The target is the PilZ domain-containing protein from Spiroplasma.

Target sequence: MAQTKSNLPKKLLTNKPKIKNKRVNKLELTVRLHENPIKTKIKALVADGVEVDVCSPKCQWEGLNYSTLSIYNLYVLTEFLKLRKDDEIKIKGLVFNQLNLKNKRYFLSFRVDSFEII

Starting binder, a 74-residue minibinder: HRKRSRSELEVELKFRLRIFNFLQRQQKKLLREIRRGRGSSERIERRLKRLAAAADEILEEIDELEEEIYEAAQ

Every structure and every binding effect described here is a computer prediction; none has been measured in the laboratory.

### Trial 1: L13→V

L13 sits on the binder's helix 1, where its side chain rests against the target's V46. The substitution trims leucine to valine, which is still greasy but one carbon shorter.

If L13→V is introduced, the predicted verdict for binding is no change. The starting binder therefore stays on as the parent. The model does not settle on a reliable placement for V13, so its contacts cannot be read. Since both side chains are hydrophobic, a small trim here may simply cost little.

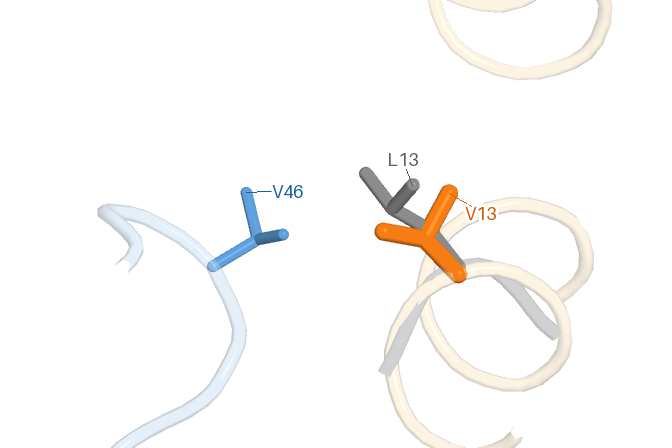
Close-up of L13→V laid onto the parent's pose, with the old side chain in gray, the new one in orange and the target's V46 in blue. Dashes in these pictures mark polar contacts in a single prediction; the text follows the consensus of the predictions, so the two can differ.

### Trial 2: L17→M + L31→N + D56→V

Three binder positions change together. On helix 1, L17 packs against the target's A44 and A47, and L31 packs against its L74. On helix 2, D56 lies close to the target's D113, so two negative charges face each other.

The effect of L17→M + L31→N + D56→V on binding is predicted to be detrimental, and the parent is kept. No trustworthy interface emerges for the variant. One plausible contributor is N31, which offers a polar amide to a leucine that had a greasy partner. With three substitutions made at once, though, the blame cannot be assigned.

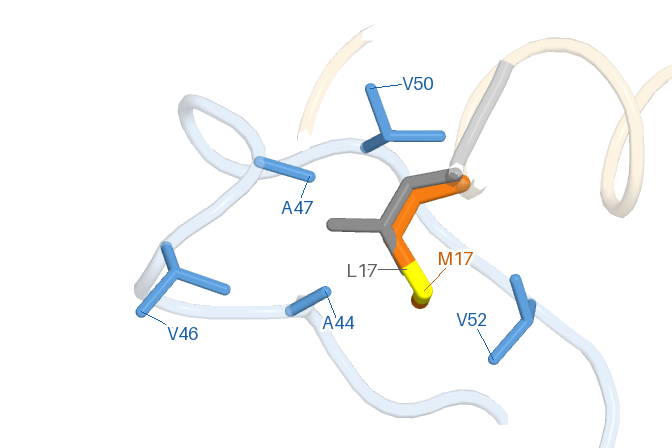
Close-up of L17→M with the target's A44, V46, A47, V50 and V52.

### Trial 3: R18→F + Q24→V

Both residues are on helix 1. R18 lies against the target's V50. Q24 does more: its side chain hydrogen-bonds to the backbone of the target's D53 and Y72, and it also packs on D53 and L74.

Binding-wise, the R18→F + Q24→V variant is predicted to be impaired, so the parent carries on unchanged. The new side chains have no dependable modelled contacts. Valine cannot make side-chain hydrogen bonds, so losing those of Q24 may be part of the cost, although R18→F could contribute too.

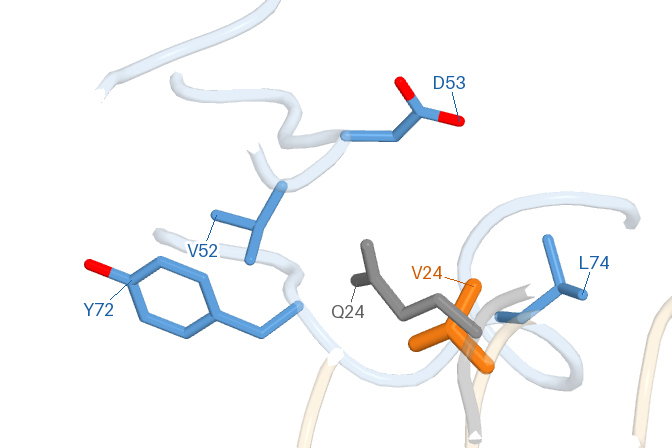
Close-up of Q24→V with the target's V52, D53, Y72 and L74.

### Trial 4: D63→W

D63 is on helix 2, near the target's R111 but making only slight contact with it. The substitution replaces a small, negatively charged side chain with a large, neutral aromatic one.

Grafting D63→W onto the parent is predicted to loosen its grip on the target, and the parent remains as it was. Where W63 would sit is uncertain. Because this substitution was made alone, the predicted loss belongs to it. A likely reason is that tryptophan gives up a negative charge beside a positively charged arginine.

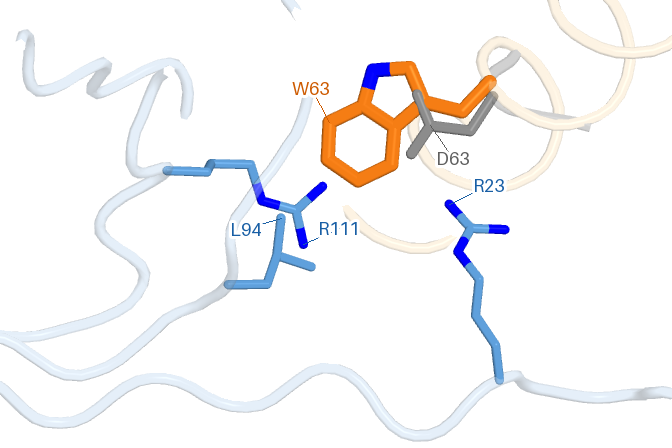
Close-up of D63→W laid onto the parent's pose, with the target's R23, L94 and R111.

### Trial 5: F20→L + Q27→R + E67→R

On helix 1, F20 packs on the target's V52 and Y72. Q27, further along the same helix, hydrogen-bonds through its side chain to N73 and to the backbone of L74, and packs on L74 as well. E67, on helix 2, has no lasting contact with the target.

F20→L + Q27→R + E67→R yields a binder that, compared to the parent, is predicted to grip the target less firmly. The parent is retained. The computed pose is too unsure to show what replaces the old contacts. Leucine lacks the aromatic ring that F20 sets against Y72, which may matter, but the three effects cannot be separated.

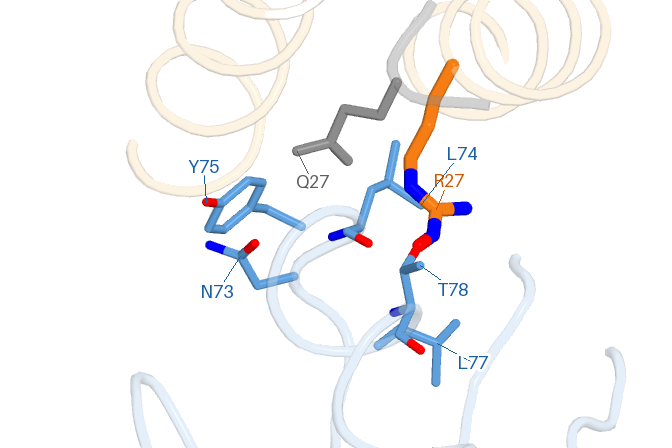
Close-up of Q27→R with the target's N73, L74, Y75, L77 and T78.

### Trial 6: L17→I + R18→K + L48→M

These are all gentle swaps: greasy for greasy at 17 and 48, positive for positive at 18. In the parent, L17 packs on the target's A44 and A47, R18 on V50, and L48, from helix 2, on Y75.

Predicted binding with L17→I + R18→K + L48→M worsens, and the parent holds its place. The model gives no firm position for the new side chains. The contacts do not explain why such mild changes should cost anything.

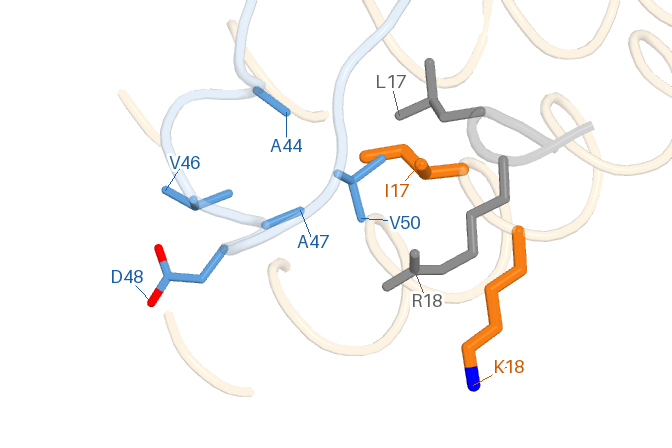
Close-up of L17→I + R18→K with the target's A44, V46, A47, D48 and V50.

### Trial 7: A52→F + E60→R

A52 is on helix 2, where its backbone, not its side chain, hydrogen-bonds to the target's N73. E60, two turns further along, only brushes the target's N21. One substitution adds a large aromatic ring; the other reverses a charge.

If A52→F + E60→R is introduced, the predicted verdict for binding is impairment. The parent is not replaced. The variant's interface is not modelled with any certainty. Phenylalanine is far bulkier than alanine and may crowd a spot where the two chains come close, though E60→R may share the blame.

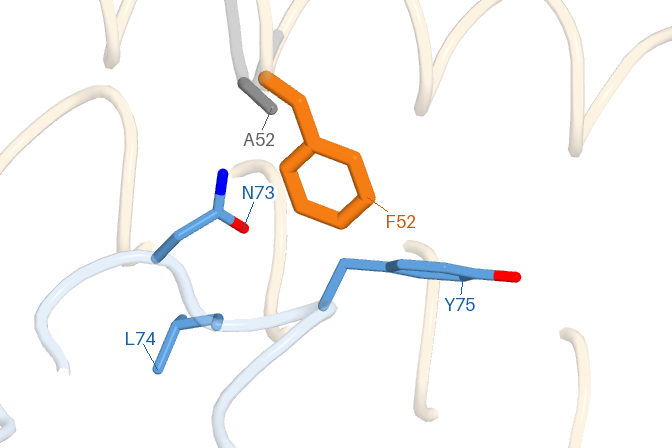
Close-up of A52→F with the target's N73, L74 and Y75.

### Trial 8: Q24→N + E60→A

Q24 returns, with its side-chain hydrogen bonds to the backbone of the target's D53 and Y72 and its packing on D53 and L74. Asparagine keeps the amide group on a shorter side chain. At E60, which grazes the target's N21, alanine removes the charge.

The effect of Q24→N + E60→A on binding is predicted to be detrimental, and the parent stays. No clear picture of the new contacts is available. The shorter reach of asparagine may put the old hydrogen bonds out of range, but this pair does not isolate position 24.

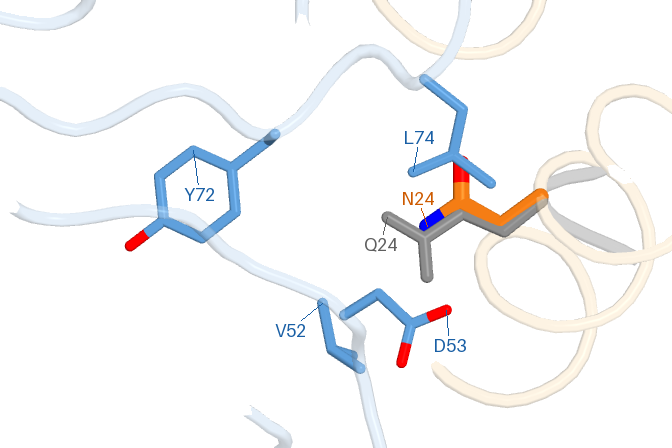
Close-up of Q24→N laid onto the parent's pose, with the target's V52, D53, Y72 and L74.

### Trial 9: Q24→K + A52→S

This time Q24, with the same contacts, becomes a long, positively charged lysine. A52, whose backbone bonds to the target's N73, becomes serine, which is only slightly larger but polar.

Binding-wise, the Q24→K + A52→S variant is predicted to be impaired, so the next trial again begins from the starting binder. The modelled placement cannot be relied on. Lysine has no amide, so it cannot fully stand in for glutamine; whether that or the serine drives the loss is open.

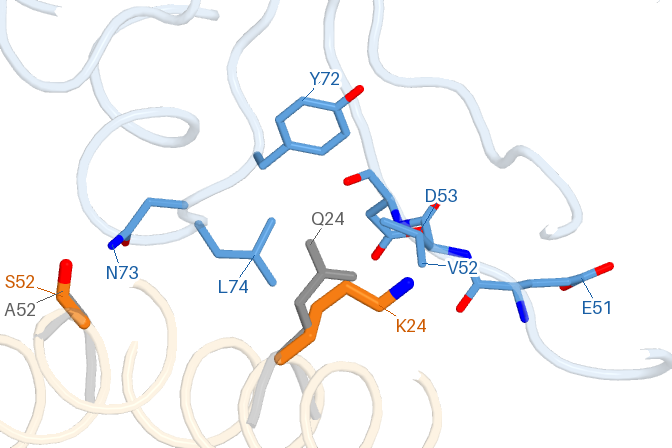
Close-up of Q24→K + A52→S laid onto the parent's pose, with the target's E51, V52, D53, Y72, N73 and L74.

### Trial 10: A52→G + E67→L

At position 52, with its backbone bond to the target's N73, alanine now loses its side chain altogether. E67, which has no lasting target contact, becomes a greasy leucine.

Grafting A52→G + E67→L onto the parent is predicted to improve its grip on the target. Both substitutions are carried forward, and this variant is the new parent. Yet G52 makes only slight contact with N73, and L67 still has no steady partner. The contacts do not explain the gain, nor show which substitution brings it.

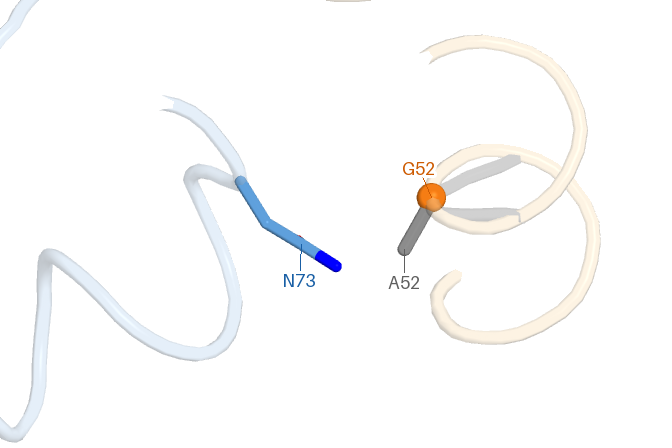
Close-up of A52→G, with the old binder laid onto the new pose, and the target's N73.

### Trial 11: Q27→S + E60→D

Q27 still hydrogen-bonds to the target's N73 and to the backbone of L74, and packs on L74. E60 now lies near the target's R111, barely in contact. Serine is much shorter than glutamine; aspartate keeps the charge of glutamate on a shorter arm.

Q27→S + E60→D yields a binder that, compared to the parent, is predicted to grip the target less firmly. The parent with G52 and L67 is kept. The new contacts cannot be placed with assurance. Serine probably offers too little side chain to cover L74, though E60→D may also contribute.

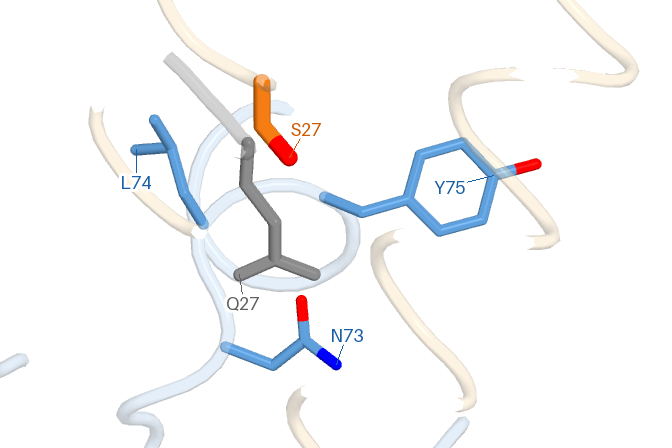
Close-up of Q27→S with the target's N73, L74 and Y75.

### Trial 12: L17→V + R25→H + D56→E

L17 packs on the target's A44 and A47. R25, also on helix 1, has no lasting contact. D56 still faces the target's D113, negative against negative, and glutamate would keep that charge on a longer side chain.

Predicted binding with L17→V + R25→H + D56→E worsens by a large margin, and the parent is unchanged. The model finds no convincing pose. Keeping a negative charge near D113 leaves the repulsion in place, which may contribute, but the trial cannot apportion so large a loss.

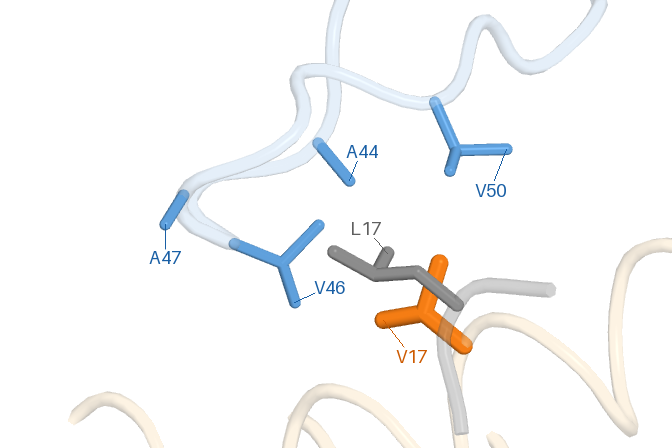
Close-up of L17→V with the target's A44, V46, A47 and V50.

### Trial 13: Q27→M + D56→N + L67→F

Q27 gives up its hydrogen bonds to N73 and the backbone of L74 for a long, greasy methionine. D56, beside D113, becomes its neutral amide counterpart. L67, still without a steady partner, becomes aromatic.

If Q27→M + D56→N + L67→F is introduced, the predicted verdict for binding is improvement. All three are carried forward in a new parent. M27 packs on the target's L74 and Y75, and F67 on its R23. N56 hydrogen-bonds through its side chain to N73 and to the backbone of D113. The binder also shifts, losing contacts from L13, L17 and F20 to V46, A44 and V52. Swapping a repelled charge for a neutral, hydrogen-bonding group is a likely help, but the three gains arrive together.

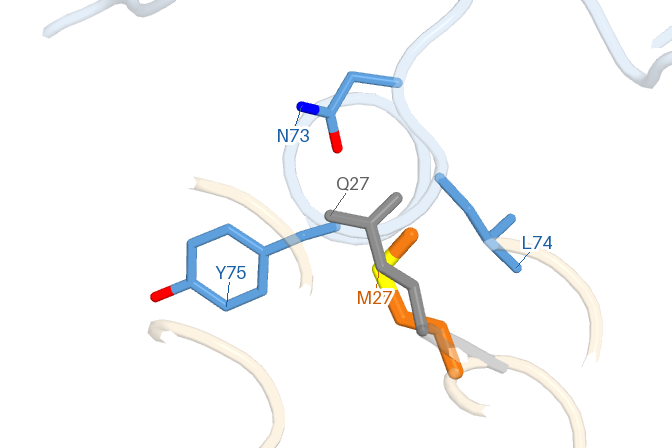
Close-up of Q27→M with the target's N73, L74 and Y75.

### Trial 14: L23→R

L23, on helix 1, just grazes the target's P9. The substitution exchanges a greasy side chain for a long, positively charged one.

The effect of L23→R on binding is predicted to be neutral, and the parent is kept. The binder settles slightly differently, and R23 of the binder has no steady contact with the target. A residue that contributed so little to the interface probably had little to lose.

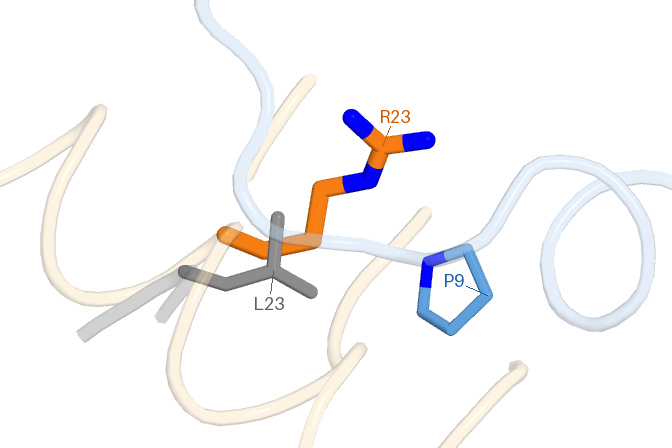
Close-up of L23→R with the target's P9.

### Trial 15: I19→V + L59→Y + E61→D

I19, on helix 1, has no lasting target contact. On helix 2, L59 packs on the target's R111, and E61 forms a salt bridge with its K16.

Binding-wise, the I19→V + L59→Y + E61→D variant is predicted to be badly impaired, and the parent stands. Its interface cannot be modelled dependably. Aspartate keeps the charge but is shorter than glutamate, so it may fail to reach K16; L59→Y could matter as much or more.

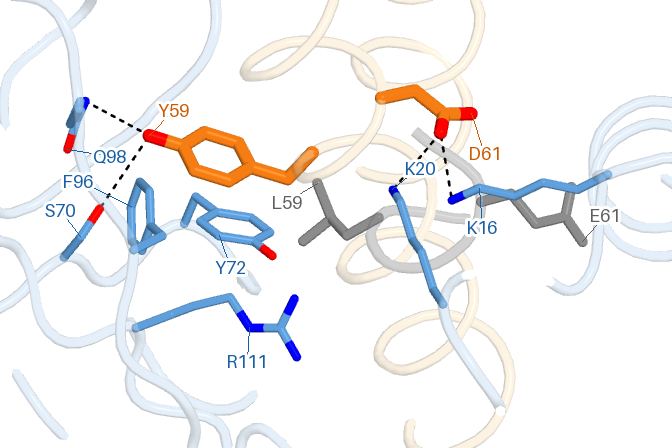
Close-up of L59→Y + E61→D with the target's K16, K20, S70, Y72, F96, Q98 and R111.

### Trial 16: R50→N + A53→G + E66→P

All three residues are on helix 2, and none has a steady contact with the target. The substitutions bring in asparagine, glycine and proline.

Grafting R50→N + A53→G + E66→P onto the parent is predicted to loosen its grip on the target, so none is adopted. The new residues still touch nothing lasting. The pose moves, with K14 now packing on V46 and the backbone of L59 bonding to R111, but these additions do not rescue it. Glycine and proline both tend to weaken helices, so the harm may come through the binder's own fold.

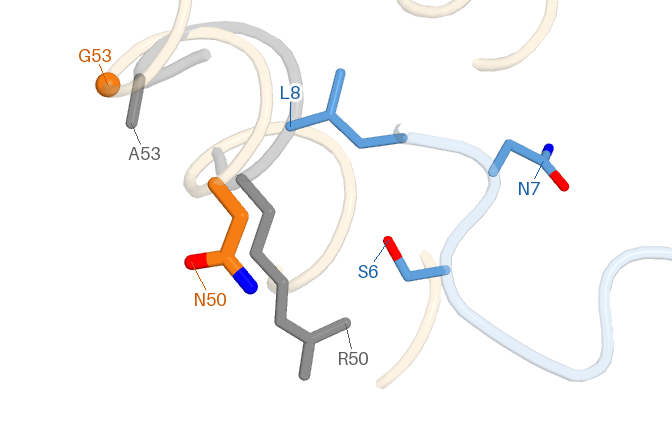
Close-up of R50→N + A53→G with the target's S6, N7 and L8.

### Trial 17: L31→Y

L31, toward the end of helix 1, packs on the target's L74. Tyrosine is larger and aromatic, with a polar hydroxyl at its tip.

L31→Y yields a binder that, compared to the parent, is predicted to grip the target far more firmly. It is carried forward. Y31 packs on both L74 and T78, while a contact between the binder's E64 and the target's I19 is lost as the pose shifts. The larger side chain probably covers more of the target, and as the only substitution here, it earns the credit.

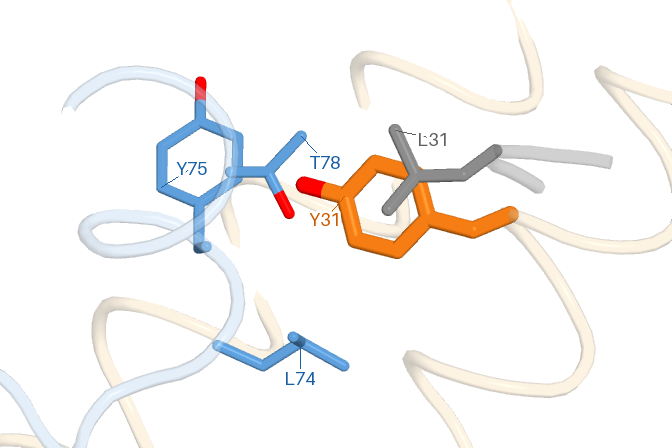
Close-up of L31→Y with the target's L74, Y75 and T78.

The overall best design is this last variant, predicted to bind far better than the starting binder. It carries L31→Y, Q27→M, A52→G, D56→N and E67→F.

Final binder: HRKRSRSELEVELKFRLRIFNFLQRQMKKLYREIRRGRGSSERIERRLKRLGAAANEILEEIDELEFEIYEAAQ

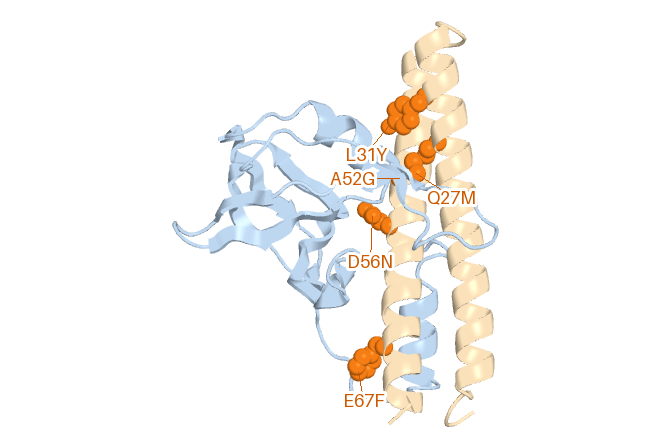
The whole final complex, with the target in pale blue, the binder in pale orange and the side chains that differ from the start shown as orange spheres.

### What this target wants from a binder

The predictions favor a greasy, partly aromatic surface on helix 1 facing the target's L74, Y75 and T78. Position 31 gives the clearest lesson: tyrosine wins on its own, while asparagine appears only in a losing combination. Methionine at 27 suits the same patch, though its gain came with others; arginine and serine there appeared in weaker variants. L48 and K49, on helix 2, also pack on Y75.

Around this patch, the predictions favor precise polar contacts. Glutamine at 24 is worth keeping: its side chain bonds to the backbone of Y72 and L74, and valine, asparagine and lysine all came in losing combinations. Asparagine at 56 bonds to N73 and the backbone of D113; an acid there faces a like charge. At 52, glycine is favored over bulky phenylalanine, but with less certainty, since its partners changed too.

The target's positive residues call for negative partners. In the final model, K28 pairs with the target's D53, E60 with K26, and D63 with R111. Replacing D63 with tryptophan was costly by itself. F67 packs on R23, a plausible but unisolated benefit.

Avoid helix-weakening residues in helix 2 beyond the glycine at 52, and be wary of altering L17, since each variant that changed it lost ground, always in company. Positions 13 and 23 look more forgiving, each having tolerated the one substitution tried.